# Fitting a minibinder to holo-[acyl-carrier-protein] synthase

This largely helical site on holo-[acyl-carrier-protein] synthase from Pseudomonadota posed a mixed chemical problem. Arginines, whose charged tips need water or polar partners, lay beside phenylalanines, whose rings tend to be buried. A 72-residue minibinder had to accommodate both.

Target sequence: MAIIGIGTDIVEIKRVERSYKQFGVKFAERILSERELQTKNFATHPVHYLAKRFAAKEAIMKALGTGLAKGVRFADFSVLNDENGRPYVEVSGVAAELLNNNNINQLHISISDEKNQAIAFSIAES

Starting binder: QKVTEKKLKKLGQAIEDFNNEPTQSFLDLLGNAVGVVPISRARFEALTRKHVSDPAKVKTIMDLYDKAKAEQ

A model of the two together, with the target as the first chain:
């Protein structure tokens, strides 16, 4: 197994909040997968959930690199939590096909937030 | 569907954010906003040129518009 790429991102939560309030749920639908939209976490804390997933997907795109990132949408990735609260990534649609064809077998994700910012880190692995 | 003056102002604010700090994060936030605002290419280009003078940035923003509208 080899590391294909690594990516990080920091996003200001107020920026995501402003965009979400300005452009509504359709804005969130461009970032979140259907599975993410249906989570209790999005329903109860939509701005923080959205900011964390935006940062996570920015980190994923950076780990994939500009060539592969051109072929995928944010909504093709689901950043979900397991029973212990640990984030993990599921890939669907065109993105799943593209990653498989390029021998990317696992995406690792780590997400953190504080008062003002969400930060994410991703590793793409063959 | 017609774009409101309010949504035009908000979209202009997003363009200005990228112009002042041209990060990938601001570009992607702008792209997601463009994807949900029913604005024509001509109106969006006019709005972009109102906020941005650098031709390379204008091209980047217009490529973003084209990608965002193709994803619909």
């Amino acid at each position: 197994m080899a590391i294909i790429g690594i990516g990080t991102d920091i996003v200001e939560i107020k920026r995501v909040e402003r965009s979400y309030k300005q452009f509504g749920v359709k804005f969130a639908e461009r970032i979140l997968s259907e599975r993410e939209l249906q989570t209790k976490n999005f329903a109860t804390h939509p701005v923080h959930y959205l900011a964390k997933r935006f940062a996570a997907k920015e980190a994923i795109m950076k780990a994939l690199g500009t060539g592969l990132a051109k072929g995928v949408r944010f909504a093709d990735f689901s950043v979900l939590n397991d029973e212990n609260g640990r984030p993990y990534v599921e890939v669907s649609g065109v993105a799943a096909e593209l990653l498989n064809n390029n021998n990317i077998n696992q995406l690792h994700i780590s997400i953190s937030d504080e008062k003002n910012q969400a930060i994410a880190f991703s590793i793409a692995e063959s | 569907q017609k774009v409101t003056e309010k949504k035009l102002k908000k979209l202009g604010q997003a363009i200005e954010d990228f112009n002042n700090e041209p990060t990938q994060s601001f570009l992607d936030l702008l792209g997601n906003a463009v994807g949900v605002v029913p604005i024509s290419r001509a109106r969006f280009e006019a709005l972009t040129r109102k906020h941005v003078s650098d031709p390379a940035k204008v091209k980047t923003i217009m490529d973003l518009y084209d990608k965002a509208k193709a994803e619909q």

Each mutant was made from the running best and compared with it. All structures, gains, losses and neutral results here were computational estimates, not measurements.

## F26T

F26T, in the binder's second helix, gave a far better predicted binder and became the running best. Both side chains lay against target R15, so the smaller threonine may simply have fitted more comfortably. Elsewhere, binder K7 reached target Q22 and F23, while binder Q13 lost its hydrogen bond to Q22.

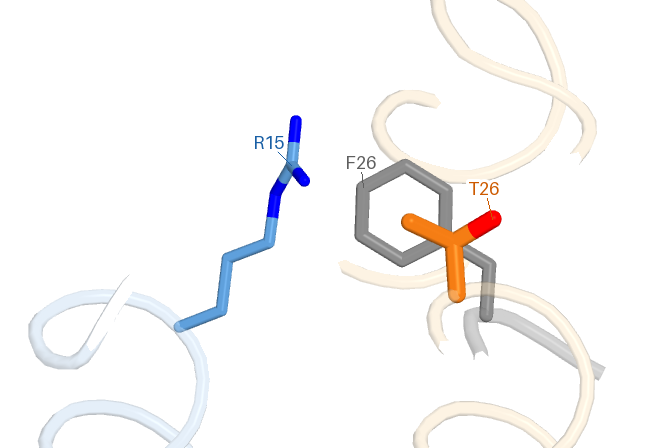
F26T beside target R15, with the old side chain gray, the new one orange and target residues blue. Each close-up shows one of several predicted models, with close polar atoms joined by dashes; the text follows the consensus of the predictions, so the two can differ.

## E21F

The loop mutation E21F was predicted to impair binding and was dropped. Glutamate had formed a salt bridge with target R15, which phenylalanine only grazed. The ring apparently offered too little to replace the charge pair.

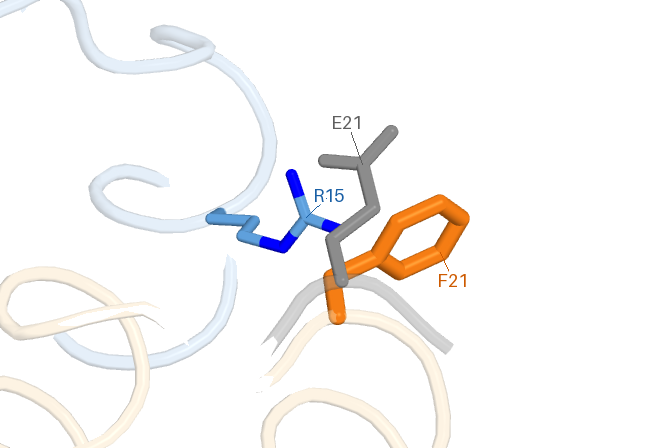
E21F beside target R15.

## Q13E

With Q13E, in the first helix, predicted binding was improved, and the mutation was kept. Glutamine had hardly reached target R18, whereas the similarly sized glutamate rested against it and formed a salt bridge, the likely source of the gain. Binder K10 also made contact with R18.

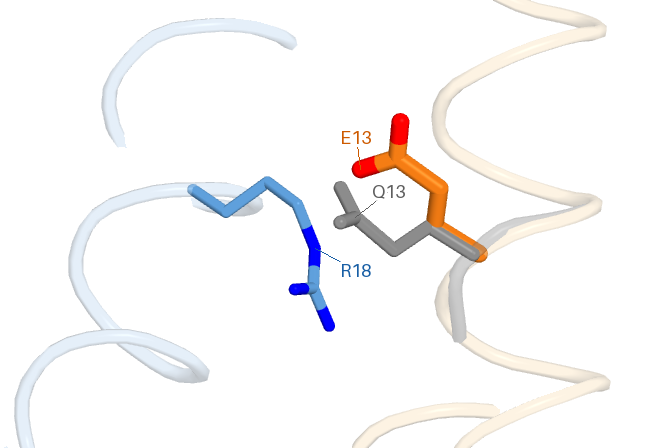
Q13E with target R18.

## D17Q

D17Q, a turn further along that helix, ranked worse and was discarded. Aspartate had formed salt bridges with target R15 and R18. Neutral glutamine still touched R15 but made neither bridge, suggesting that the charge mattered.

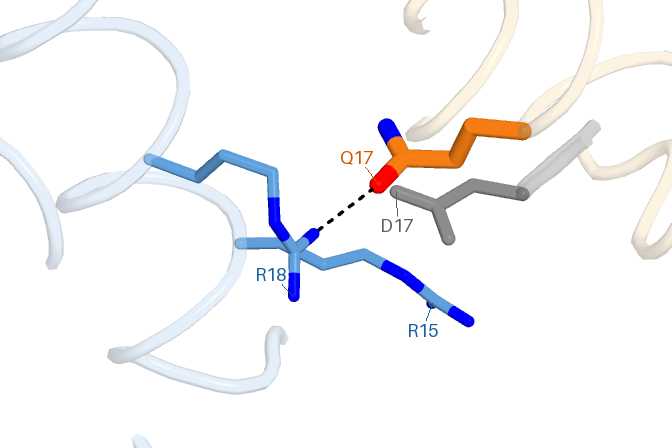
D17Q near target R15 and R18.

## E71D

Predicted binding was essentially unchanged by E71D, in the fourth helix, so the running best kept glutamate. The shorter aspartate lost the salt bridge to target R30 and found no stable partner. That bridge, near the binder's end, probably contributed little.

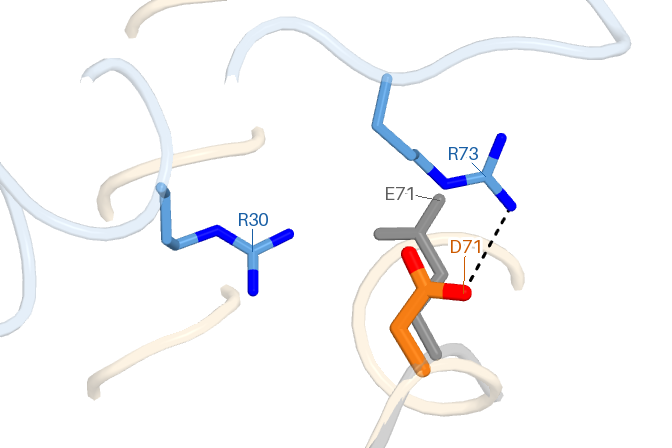
E71D with target R30 and R73.

## D17L

The D17L mutant was a poorer predicted binder, and aspartate stayed. Like glutamine, leucine lay against target R15 without the salt bridges to R15 and R18. Polar and hydrophobic replacements had both fallen short, again pointing to the negative charge, although both also cost binder K7 and K10 some contact.

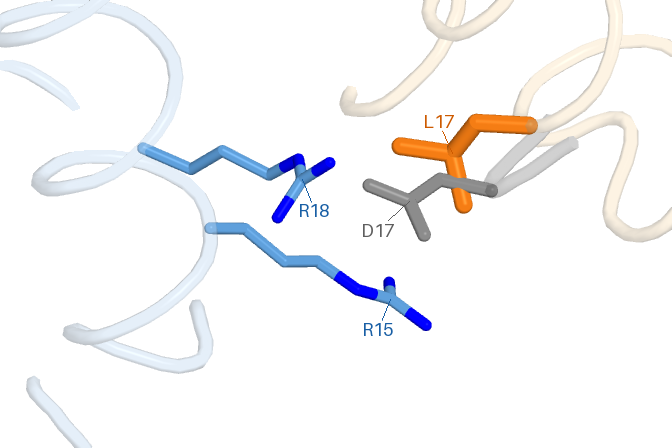
D17L near target R15 and R18.

## E13Y

E13Y was predicted to bind worse and was set aside. Tyrosine gave up glutamate's packing and salt bridge with target R18 and made no lasting contact of its own. As in the comparison with glutamine, a carboxylate seemed to be what suited this position.

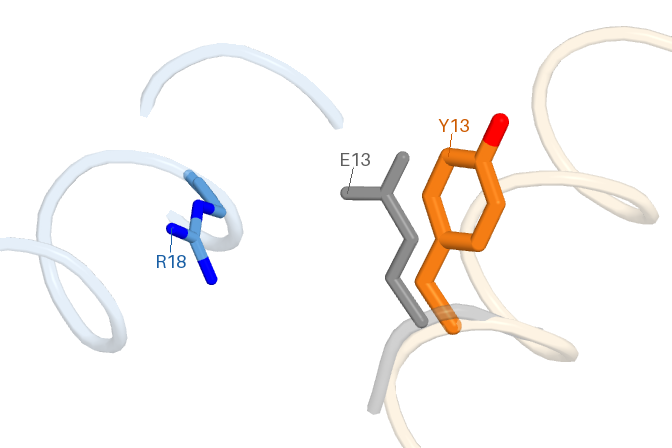
E13Y beside target R18.

## N32H

N32H, in the second helix, ranked about the same and was not adopted. Histidine preserved asparagine's contacts with target F27 and R30, including hydrogen bonding to R30, and also reached I31, F54 and F74. The contacts did not explain why this wider reach brought no benefit.

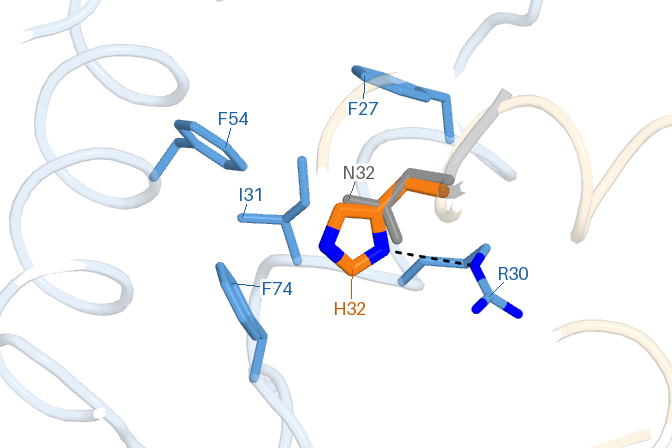
N32H among target F27, R30, I31, F54 and F74.

## T26D

Predicted binding was sharply reduced by T26D, so threonine remained. Aspartate turned a simple contact with target R15 into a salt bridge, but binder K7 lost its packing against target Q22, as did binder K10 and E13 against R18. A charge here may have unsettled the first helix's fit.

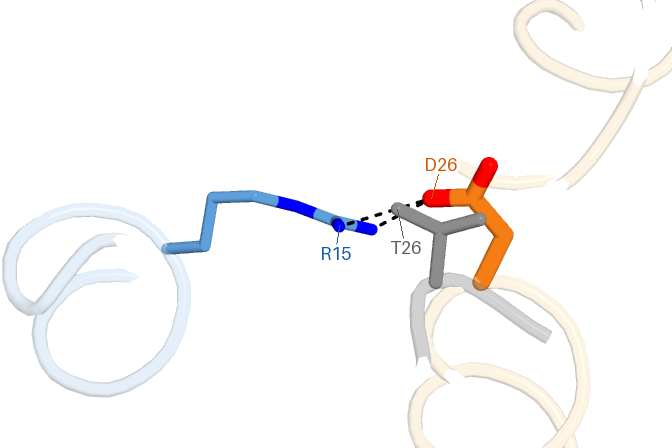
T26D beside target R15.

## K10V

K10V, in the first helix, ranked far better and became the running best. Valine touched the same target residues as lysine: R18, Q22 and F23. The gain plausibly came from placing a compact hydrophobic group beside F23 while removing a positive charge near R18.

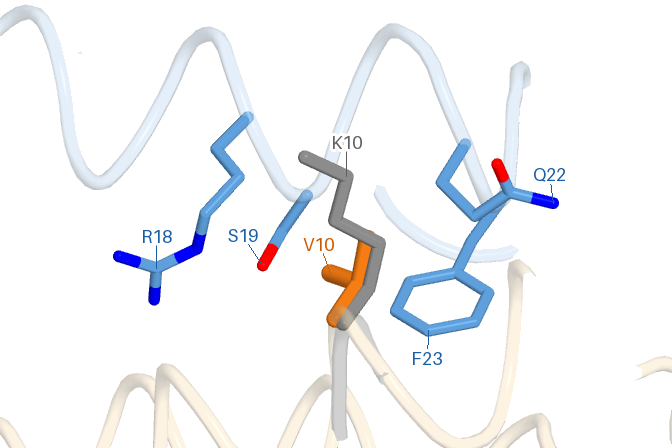
K10V with target R18, S19, Q22 and F23.

## K7D

The charge reversal K7D, a turn earlier, was predicted to improve binding and was carried forward. Lysine had leaned against target Q22 and F23. Aspartate kept the F23 contact and hydrogen-bonded to Q22, and its charge may also have suited this arginine-rich surface.

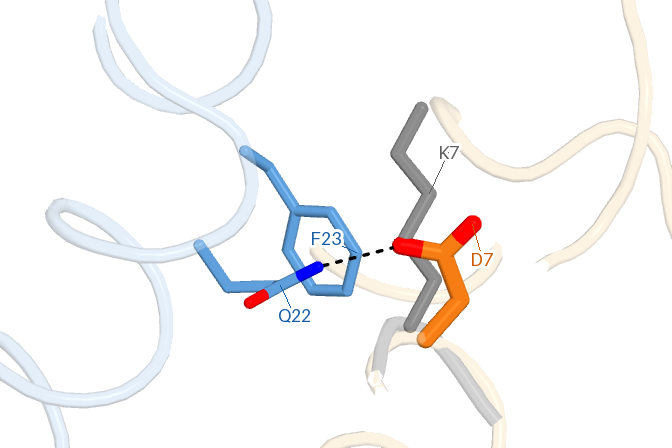
K7D near target Q22 and F23.

## L29F

L29F, in the second helix, produced a poorer predicted binder and was rejected. Leucine had nestled against target V16 and F54, and phenylalanine additionally reached R15, S19 and F27. However, binder E21 lost its salt bridge to R15, and binder S25 and D28 lost contact with F54. The ring may have crowded its neighbors.

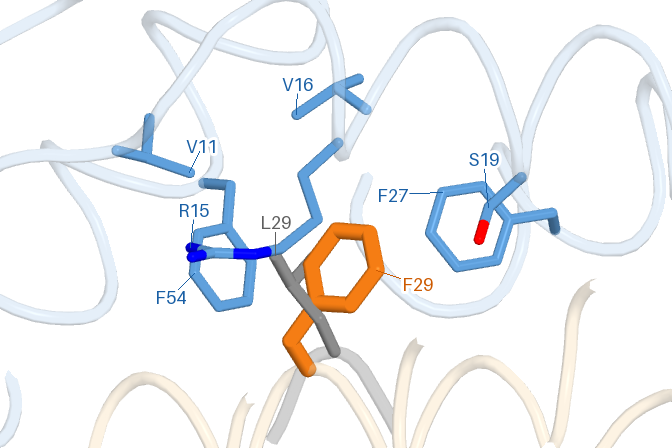
L29F among target V11, R15, V16, S19, F27 and F54.

## A14R

A14R, in the first helix, left predicted binding about level, and alanine stayed. Where alanine had only brushed target R18, arginine lay along R15 and hydrogen-bonded to its backbone and to S19. Losses elsewhere perhaps offset this: binder D17's salt bridge to target R18 and binder N32's hydrogen bond to target R30 both disappeared.

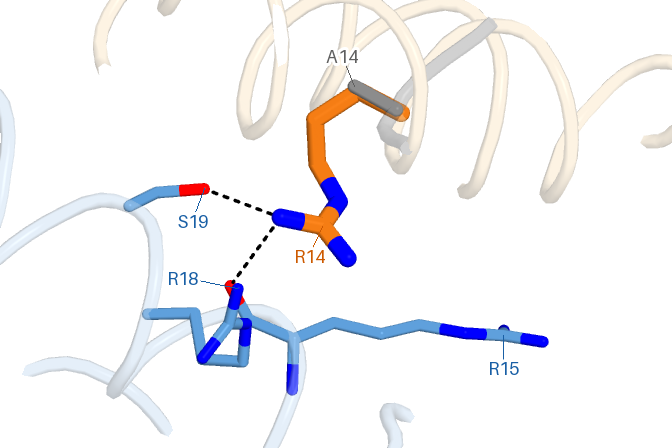
A14R with target R15, R18 and S19.

## T26D alongside V10 and D7

On a running best that now carried V10 and D7, T26D again ranked far worse and was dropped. Threonine had been only just touching target R15. Aspartate formed a salt bridge there, but binder E21 lost its own bridge to R15, and binder E13 its bridge to R18. The extra acid may have competed with established pairings.

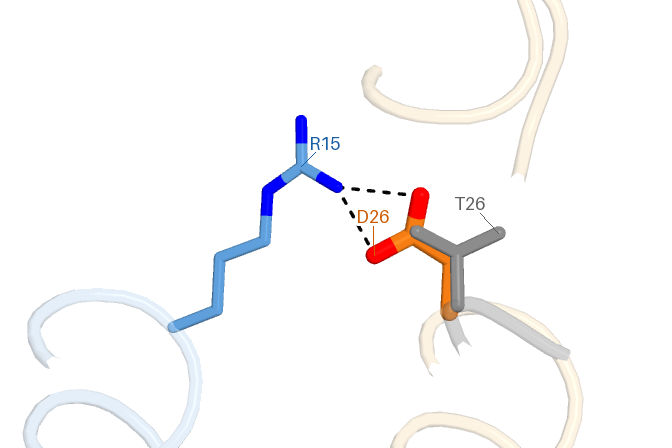
T26D with target R15.

## S53K

S53K made no appreciable difference to predicted binding and was not kept. Neither serine nor lysine made steady contact with the target from this binder loop, consistent with a position outside the interface.

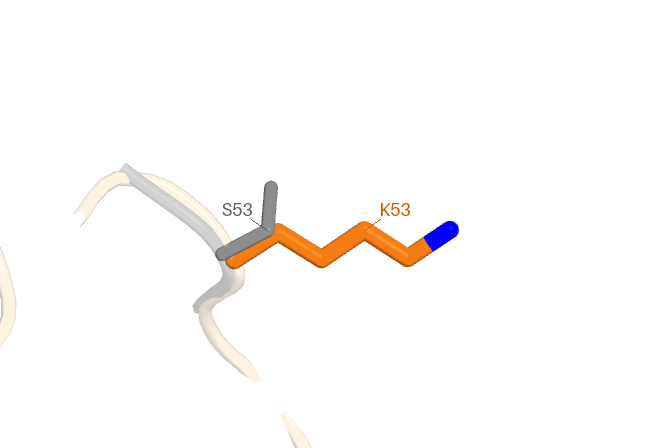
S53K, with no target residue close enough to draw.

## N32L

The N32L mutant ranked roughly level with the running best, which retained asparagine. Leucine kept the contacts with target F27 and R30 and added I31, F54 and F74, but lacked the hydrogen bond to R30. Together with histidine, it suggested a tolerant position where extra packing brought little net gain.

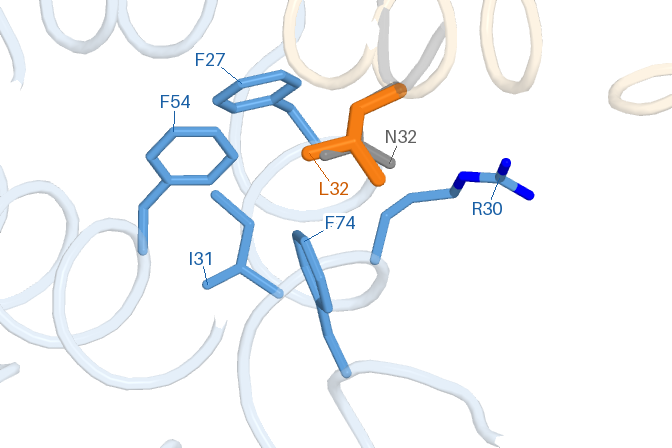
N32L among target F27, R30, I31, F54 and F74.

## V36Y

V36Y, at the end of the second helix, was predicted to bind far worse, so valine stayed. Valine had sat against target F23, K26 and R30. Tyrosine exchanged R30 for F27 and hydrogen-bonded to the backbone of K26. Meanwhile, binder D7, L29 and N32 lost contact with target F23, V16 and F27, respectively, suggesting that the bulky ring disturbed the wider fit.

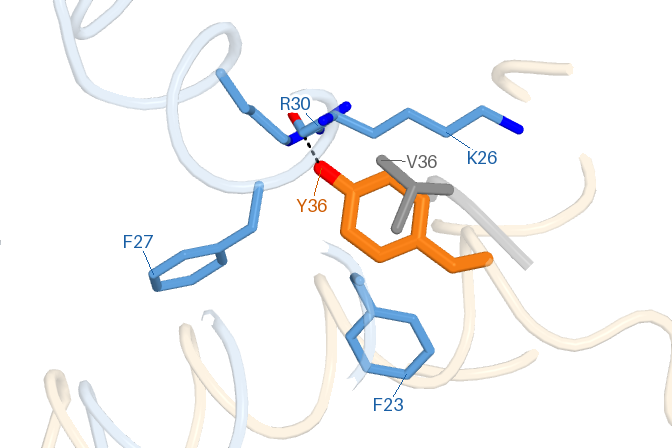
V36Y with target F23, K26, F27 and R30.

## V10N

V10N was predicted to impair binding severely and was discarded. Asparagine kept valine's contacts with target Q22 and F23 and hydrogen-bonded to Q22, but no longer touched R18. Binder D7 also lost its hold on Q22 and F23. Like lysine, asparagine was probably too polar for this spot.

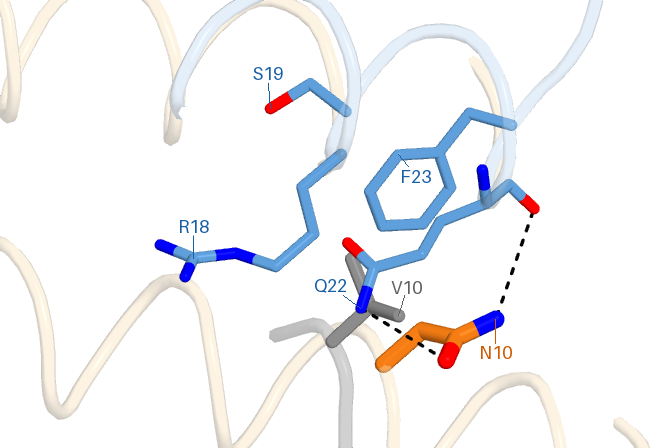
V10N near target R18, S19, Q22 and F23.

## F26T, Q13E, K10V and K7D together

The best design overall carried these four mutations. It ranked far better than the start, and its interface was predicted with confidence.

Final binder: QKVTEKDLKVLGEAIEDFNNEPTQSTLDLLGNAVGVVPISRARFEALTRKHVSDPAKVKTIMDLYDKAKAEQ

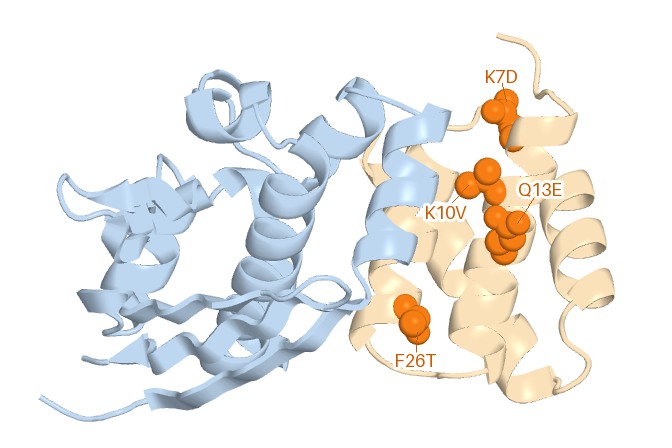
The final complex, with the target pale blue, the binder pale orange and the side chains from K7D, K10V, Q13E and F26T as orange spheres.

## What this target wants from a binder

The predictions favored acids at particular binder positions: E13 facing target R18, E21 facing R15, and D17 pairing with both. Binder D7 added a hydrogen bond to target Q22.

They also favored modestly sized hydrophobic side chains, with binder V10 and V36 against target F23, and binder L29 against target V16 and F54. At binder position 26, small, neutral threonine ranked far above phenylalanine or aspartate. Binder positions 14, 32, 53 and 71 tolerated the mutations tried without benefiting.

The changes to avoid, by these predictions, were removing the acids at binder positions 13, 17 or 21, adding one at 26, placing a polar residue at 10, and putting aromatic rings at 26, 29 or 36. The favored side chains generally suited their own patch of the target while leaving most neighboring interactions intact.